A phenylalanine on a beta strand of the target sits where both helices of an 85-residue minibinder can reach it. That target is an outer membrane protein beta-barrel domain-containing protein from Oceanithermus. Every structure and outcome here is a model's prediction, not something measured in a lab.

Target sequence: MRKVLAVAALMMVLSFASAKSYMGVFSGYPEAIGVQYTMDSGMRFSIGLPVFGGFGVAGSADMIMGSGPLGVEGFDLNYYYGAGVSAFFVNYTFYGSAFGVNGHGLLGVEWMIPDTNFGVFSEAQIGAEYDSYFAFGPFFGGRFGVNFR

Starting binder: SIIIKILRIHFTFQFLHKYFQVYVRYNFKIGIIKLKKEEDDDDDEEEEEEIKKVEKNALQQFRQTKIDYYIYINALSLLDEIIDN

The two are predicted to dock like this:
């Protein structure tokens, strides 16, 4: 029984790994540099660094709700849109700690490079943020990077 | 190296975006403070103290953005030197 459960668990992990999910790397705000994982379902999870000169972590959970072609001949260009949440925590040596959370909508464009597995993307995010410095207010974010499909 | 030049331009815009975000957040918070003080007919000294706290937070965020930019630019310069050698 235990060996059957282990094989079943491994097969589920391998099935998940063989789904049409993909990884990407990016730079932006609030993740100054990060990695993202996009599942076939449209769920996207991200983790990265919010600063270079301190300790910190930032992360996001997004849902890609729709996509389609931009219709530019000779180029595989697609738009996409969705919504999500992000959070960050930083510890500065001389400035103490800070944190923030935001909810946002997102809109992006991805160019699939011909004859490669690479898609170059640019994304804008707009929403609202609560942070320890300014409390509630508007959020503007985004990311630019490469997906490896 | 053209890749290093592209990265320098891109991250320059990213750090300008972060300055813009801090500026917008600062002005939004100041606006909220002023709207509350007009409604409550509060002491002007209390309002000034709250505004000074928000300004201090904004200056701290601007300084951190500058530090991050200098770290990145120095890292790009080192990478460029390694590639050229």
């Amino acid at each position: 029984m235990r060996k059957v459960l282990a094989v079943a668990a491994l097969m589920m992990v391998l099935s998940f790994a063989s789904a049409k999910s993909y990884m990407g790397v990016f730079s932006g705000y609030p993740e100054a540099i990060g990695v993202q994982y996009t599942m076939d379902s449209g769920m996207r999870f991200s983790i990265g660094l919010p600063v270079f000169g301190g300790f910190g972590v930032a992360g996001s959970a997004d849902m890609i709700m729709g996509s389609g072609p931009l219709g530019v001949e000779g180029f595989d260009l697609n738009y996409y849109y969705g919504a999500g949440v992000s959070a960050f925590f930083v510890n500065y040596t001389f400035y103490g700690s800070a944190f923030g959370v935001n909810g946002h909508g997102l809109l992006g464009v991805e160019w699939m490079i011909p004859d490669t597995n690479f898609g170059v993307f640019s994304e804008a995010q707009i929403g609202a943020e609560y942070d320890s410095y300014f409390a509630f207010g508007p959020f503007f974010g985004g990311r630019f990077g490469v997906n490896f499909r | 190296s053209i890749i290093i030049k592209i990265l320098r331009i891109h991250f320059t815009f990213q750090f300008l975006h972060k300055y813009f975000q801090v500026y917008v957040r600062y002005n939004f918070k100041i606006g909220i403070i002023k709207l509350k003080k007009e409604e409550d007919d509060d002491d002007d000294e209390e309002e000034e103290e709250e505004i000074k706290k928000v300004e201090k937070n904004a200056l701290q965020q601007f300084r951190q953005t500058k530090i991050d930019y200098y770290i990145y630019i120095n890292a790009l310069s080192l990478l460029d030197e390694i590639i050229d050698n």

The phenylalanine is the target's F134, and the site around it is rich in aromatic rings and glycines. The binder's first helix runs past target S27, Y29 and F140, while its second meets target Y133, Y95 and the loop around F52. Each design below adds mutations to the best design so far.

We begin with F28Q+D68F. In the first helix, F28 rests on target G137 and P138; in the second, D68 hydrogen-bonds to the backbone of target F52 and G53. The predicted call is that binding is sharply down. No reliable bound arrangement emerges, so there are no new contacts to inspect. Losing either the ring or the hydrogen bonds could be responsible, and the starting design stays.

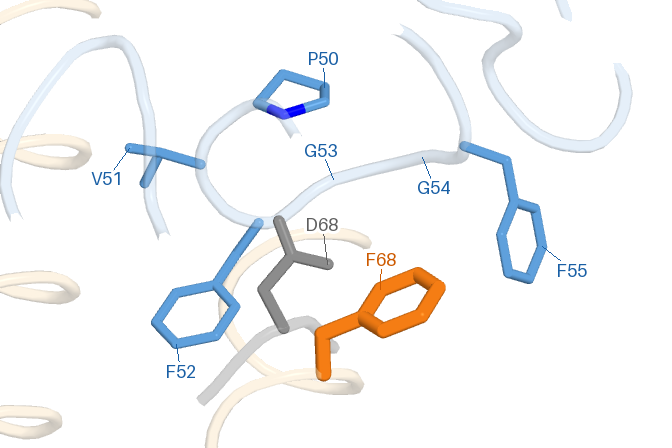
D68F beside target V51, F52 and G53, with the old side chain in gray, the new one in orange and target residues in blue. Dashes in these pictures mark polar contacts in a single prediction; some don't hold up in repeat predictions, and the text doesn't count them.

In F15M+V24A+A58R+R63E, the original F15 touches target F52, V24 grazes target P138 and F140, A58 meets target F134, and R63 lies against target Y95. This variant is predicted to bind about as strongly as the start. A24 settles on target F140 and E63 keeps target Y95, but M15 loses steady contact and R58 only brushes target F134. Small gains and losses may cancel, and nothing is kept.

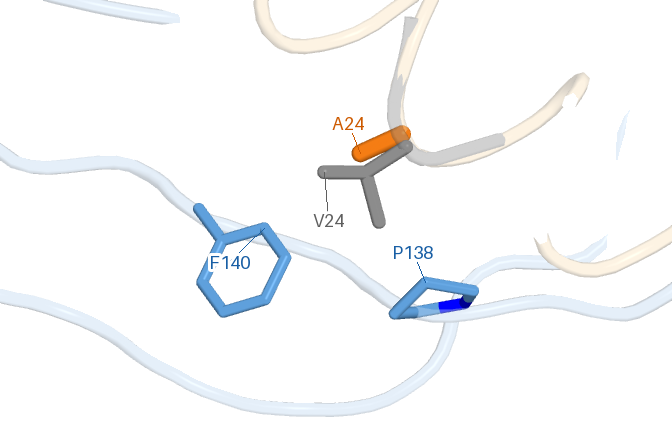
V24A with target P138 and F140.

Q14L+K29R+V54A changes a glutamine lying over target G28, a lysine skimming target F134 and A135, and a valine against F134. The predicted interface is better than that of the start, making this the best design so far. L14 covers target G28, A32 and V51, while R29 engages target F134 and A54 nearly lets go of it. Leucine plausibly suits the nonpolar space above a glycine, though the mutations cannot be credited separately.

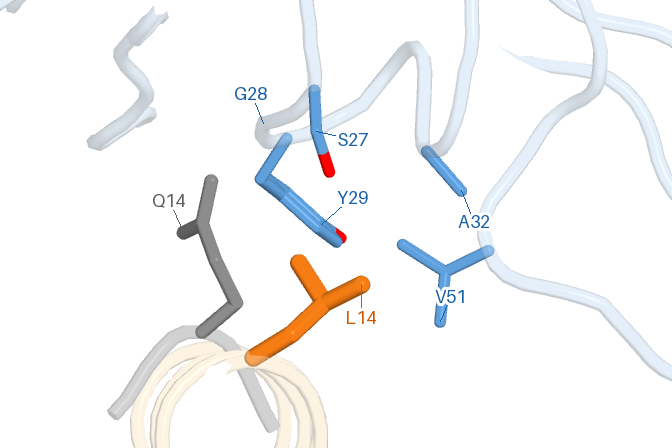
Q14L among target G28, Y29, A32 and V51.

Next comes F28Y+A58S+D68T. F28 spans target F136 through P138, A58 touches target F134, and D68 contacts target F52 and bonds to the G53 backbone. With these mutations, the binder is expected to hold the target much as before. Each replacement preserves those contacts, with threonine still supplying the hydrogen bond, which likely explains the tie. The mutations are set aside.

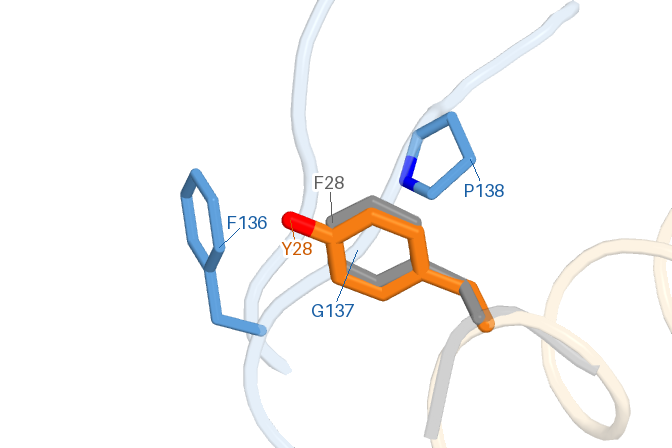
F28Y alongside target F136, G137 and P138.

H10M+F20L+R29Q replaces a histidine hydrogen-bonded to target S27, a phenylalanine on target F140 and an arginine on target F134. The modelled interaction loses a great deal of strength, and the design is dropped. M10 lies against target F144 instead, L20 has no stable partner, and Q29 still reaches target F134. The missing hydrogen bond and the lost contact between rings are both plausible costs.

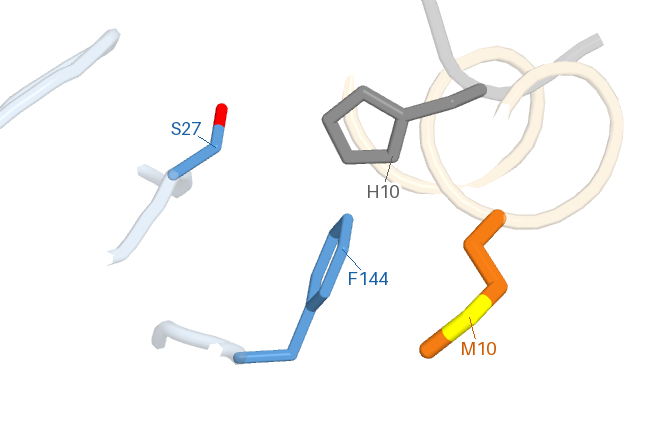
H10M with target S27 and F144.

In K18A+D68E, the lysine starts against target Y29 and V51, and the aspartate against target F52, with its bond to the G53 backbone. Here the prediction is that binding is up, so both mutations carry forward. A18 keeps target Y29, E68 touches target G53 without the hydrogen bond, and binder Q60 and Y72 pick up target Y133 and I33. A small, helix-friendly alanine may fit this nonpolar spot better than a long, charged lysine.

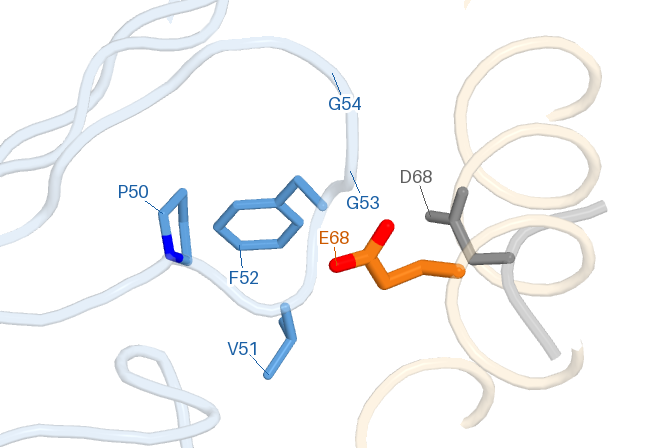
D68E by the target stretch from P50 to G54.

L14W+Q21L+Q64K alters both helices. L14 now covers target G28, Y29, A32 and V51, Q21 hydrogen-bonds to the backbone of target P138 and F140, and Q64 touches target Y92. The variant is predicted to bind far less strongly and is discarded. K64 keeps its partner, but W14 misses target A32 and V51, and leucine's side chain cannot make glutamine's bonds. An oversized ring, unsatisfied backbone groups or both could explain the fall.

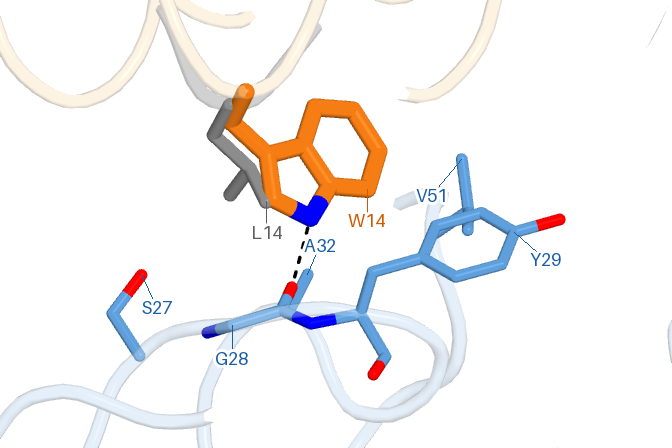
L14W among target G28, Y29, A32 and V51.

Q60M+Q61L swaps neighboring glutamines in the second helix, both touching target Y133. The modelled interface is about on a par with that of the best design so far, which stays. Both new residues retain that contact, with M60 adding target Y92 and Y95 and L61 adding target F52 and F134. Greasy side chains look well matched to these rings, so the contacts do not explain the tie.

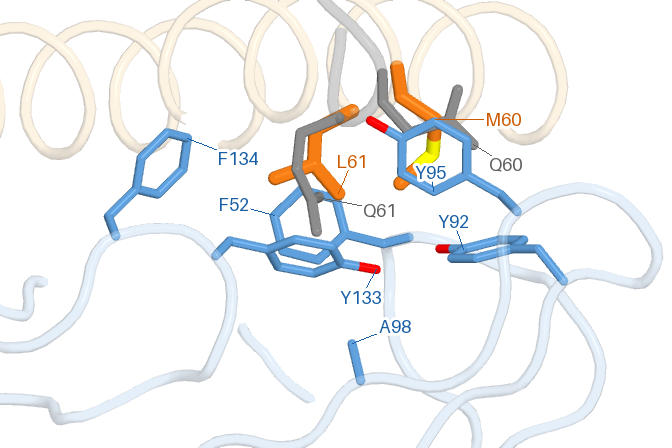
Q60M+Q61L with target F52, Y92, Y95, Y133 and F134.

Now take F11V+A58K+E68K+Y72R. F11 and Y72 both lean on target I33, A58 on target F134, and E68 on target G53. This binder is expected to hold the target far less avidly and is not kept. It shifts position, and although K58 bonds to the backbone of target Y133, binder V11, K68 and R72 find no lasting contact. Removing the rings while adding positive charge may unseat it from a largely nonpolar surface.

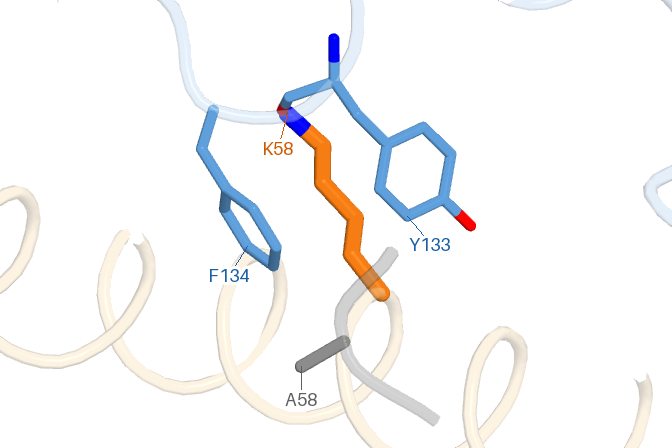
A58K beside target Y133 and F134.

H17F+A18V changes two residues that touch target Y29; H17 also meets target F140 and hydrogen-bonds to its backbone. The computed verdict is that binding is flat, so neither mutation stays. F17 keeps both ring contacts without the bond, and V18 adds target V51, while binder L14 loses target Y29 and A32. The extra packing may simply offset what is given up.

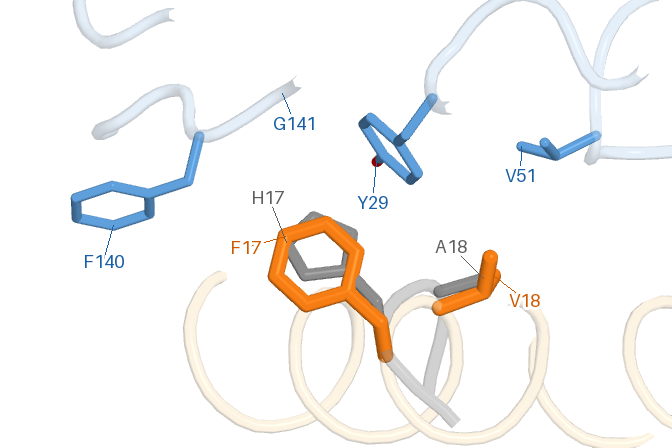
H17F+A18V with target Y29, V51, F140 and G141.

Before F11Y+F20L+Y26F+Q61N, F11 touches target I33, F20 has no consistent partner, Y26 sits on target F134, and Q61 meets target Y133. The variant is predicted to bind less strongly and is left behind. Y11 hydrogen-bonds to target S27 and the A32 backbone, while the other mutated positions keep their roles. However, neither Y11 nor binder Y72 reaches target I33, and binder Q60 loses target Y133. The new bonds may not repay the lost packing.

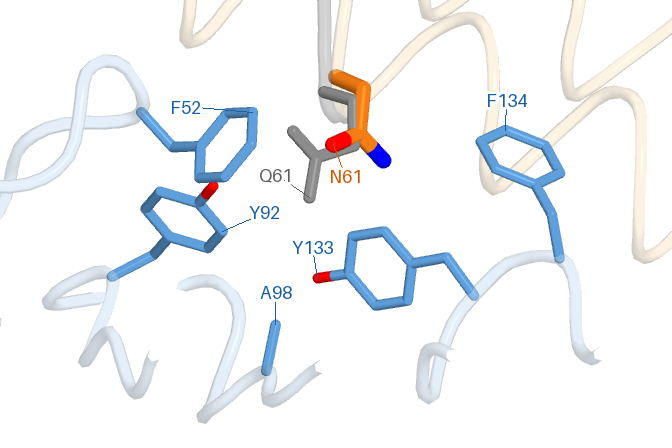
Q61N near target F52, Y92, Y133 and F134.

L14F+V22S+R25N+Q64R involves the leucine over target G28, a valine on target F134 and a glutamine on target Y92. R25 forms a salt bridge with target D131 and bonds to the backbone of target A135 and F136. The computed interface is much worse than that of the best design so far, which stands. F14 keeps leucine's partners, S22 hardly reaches the target, N25 trades arginine's bonds for one to target E129, and R64 bonds to target Y95 and Y133. Reduced packing at binder position 22 is one possible cause among several.

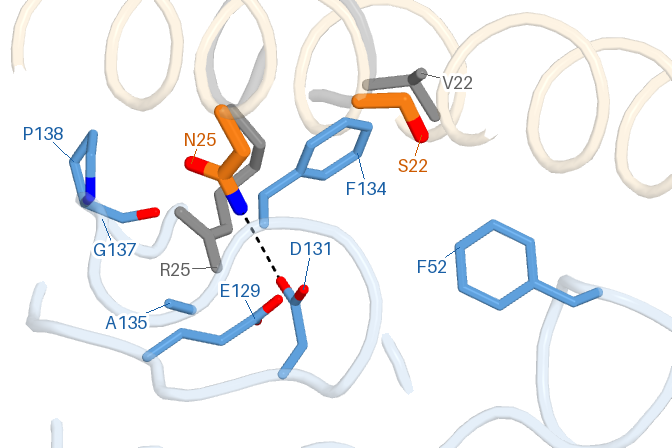
V22S+R25N with target F52, E129, D131 and F134.

F11R+A18G replaces the ring on target I33 and the methyl group on target Y29. This binder is expected to grip the target far less avidly, and it is discarded. R11 only grazes target F52, G18 loses steady contact, and binder L14 slips off target Y29 and A32. Arginine probably suits this greasy patch poorly, and glycine both removes packing surface and tends to loosen helices.

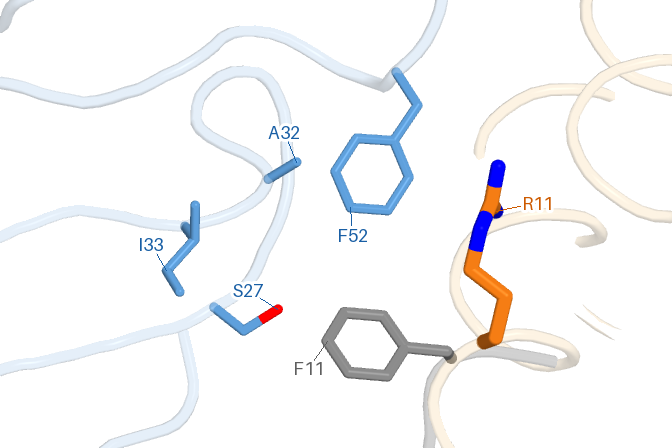
F11R with target S27, A32, I33 and F52.

In H10F+V22K+Y26L, H10 begins bonded to target S27, with V22 and Y26 on target F134. The predicted interaction loses strength, so the best design so far is unchanged. F10 touches target S27 and F144 without a hydrogen bond, K22 moves to target F52, and L26 stays on target F134. The lost bond or a charge placed among aromatic rings could account for it.

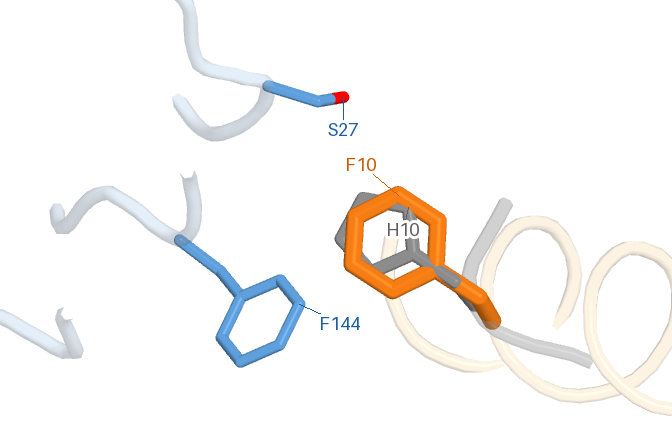
H10F beside target S27 and F144.

R25S+Q60M+Q61L+I73M changes the arginine bridged to target D131, the glutamines on target Y133, and an isoleucine with no regular target contact. The predicted call is that binding is up, and all four mutations are kept. S25 touches only target F134, M60 and L61 spread across the target's rings as before, and binder F20 and V24 gain target F140 and P138. Since Q60M+Q61L alone ties, the gain seems to need R25S, I73M or both. Perhaps the small serine lets the first helix settle closer, despite the lost salt bridge.

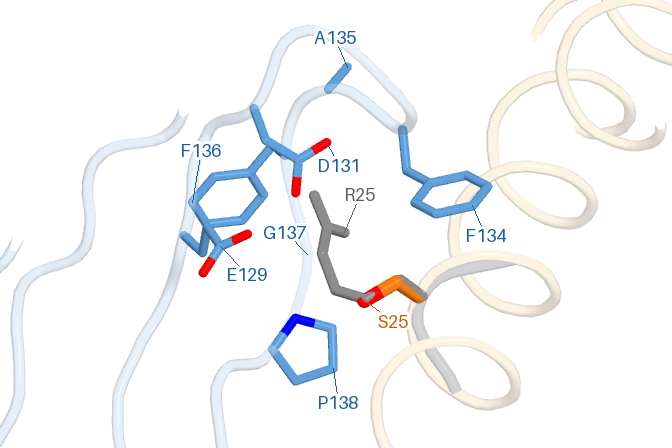
R25S with target E129, D131 and F134 through P138.

Y26A+D44E+D84N alters a tyrosine on target F134 and two second-helix aspartates that make no sustained contact. This variant is predicted to bind about as strongly as the best design so far, and is not adopted. A26 still touches target F134, while E44 and N84 remain unengaged, suggesting that a ring is optional at binder position 26.

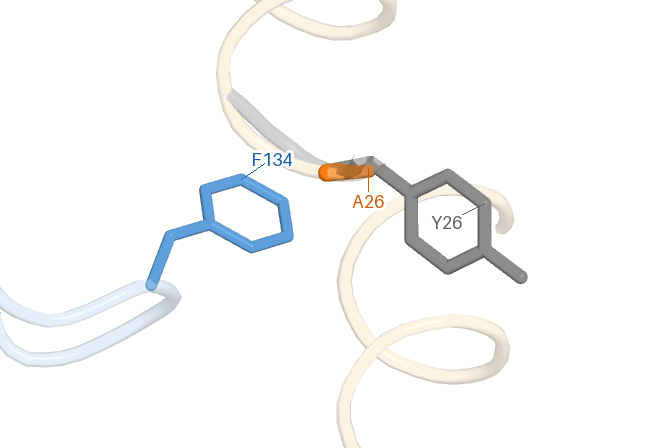
Y26A beside target F134.

The best design overall is therefore Q14L+K18A+R25S+K29R+V54A+Q60M+Q61L+D68E+I73M. It has a confidently modelled interface and is predicted to bind far better than the start.

Final binder: SIIIKILRIHFTFLFLHAYFQVYVSYNFRIGIIKLKKEEDDDDDEEEEEEIKKAEKNALMLFRQTKIEYYIYMNALSLLDEIIDN

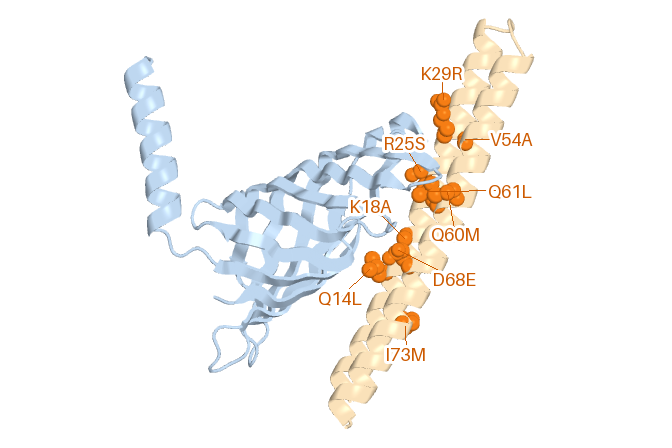
The whole final complex, with the target in pale blue, the binder in pale orange and side chains that differ from the start as orange spheres.

For this target, the predictions favor well-fitted nonpolar packing with selected hydrogen bonds, although grouped mutations make each preference an inference. On the binder's first helix, that means leucine at 14 over target G28, alanine at 18 against target Y29, valine at 22 by target F134, phenylalanines at 11 and 20, and an aromatic ring at 28 over target G137 and P138. Binder H10 and Q21 supply bonds to target S27 and the strand backbone. On the second helix, methionine at 60 and leucine at 61 cover the rings around target Y133, as part of a set with binder S25 and M73. Binder position 68 accepts an acidic or small polar side chain beside target G53.

The predictions disfavor designs with bulky rings at binder position 14, glycine at 18, serine or lysine at 22, phenylalanine or lysine at 68, or replacements for H10 and F11. They do not require the salt bridge to target D131, and they do not reliably reward added hydrogen bonds when packing against the target's nonpolar surface is lost.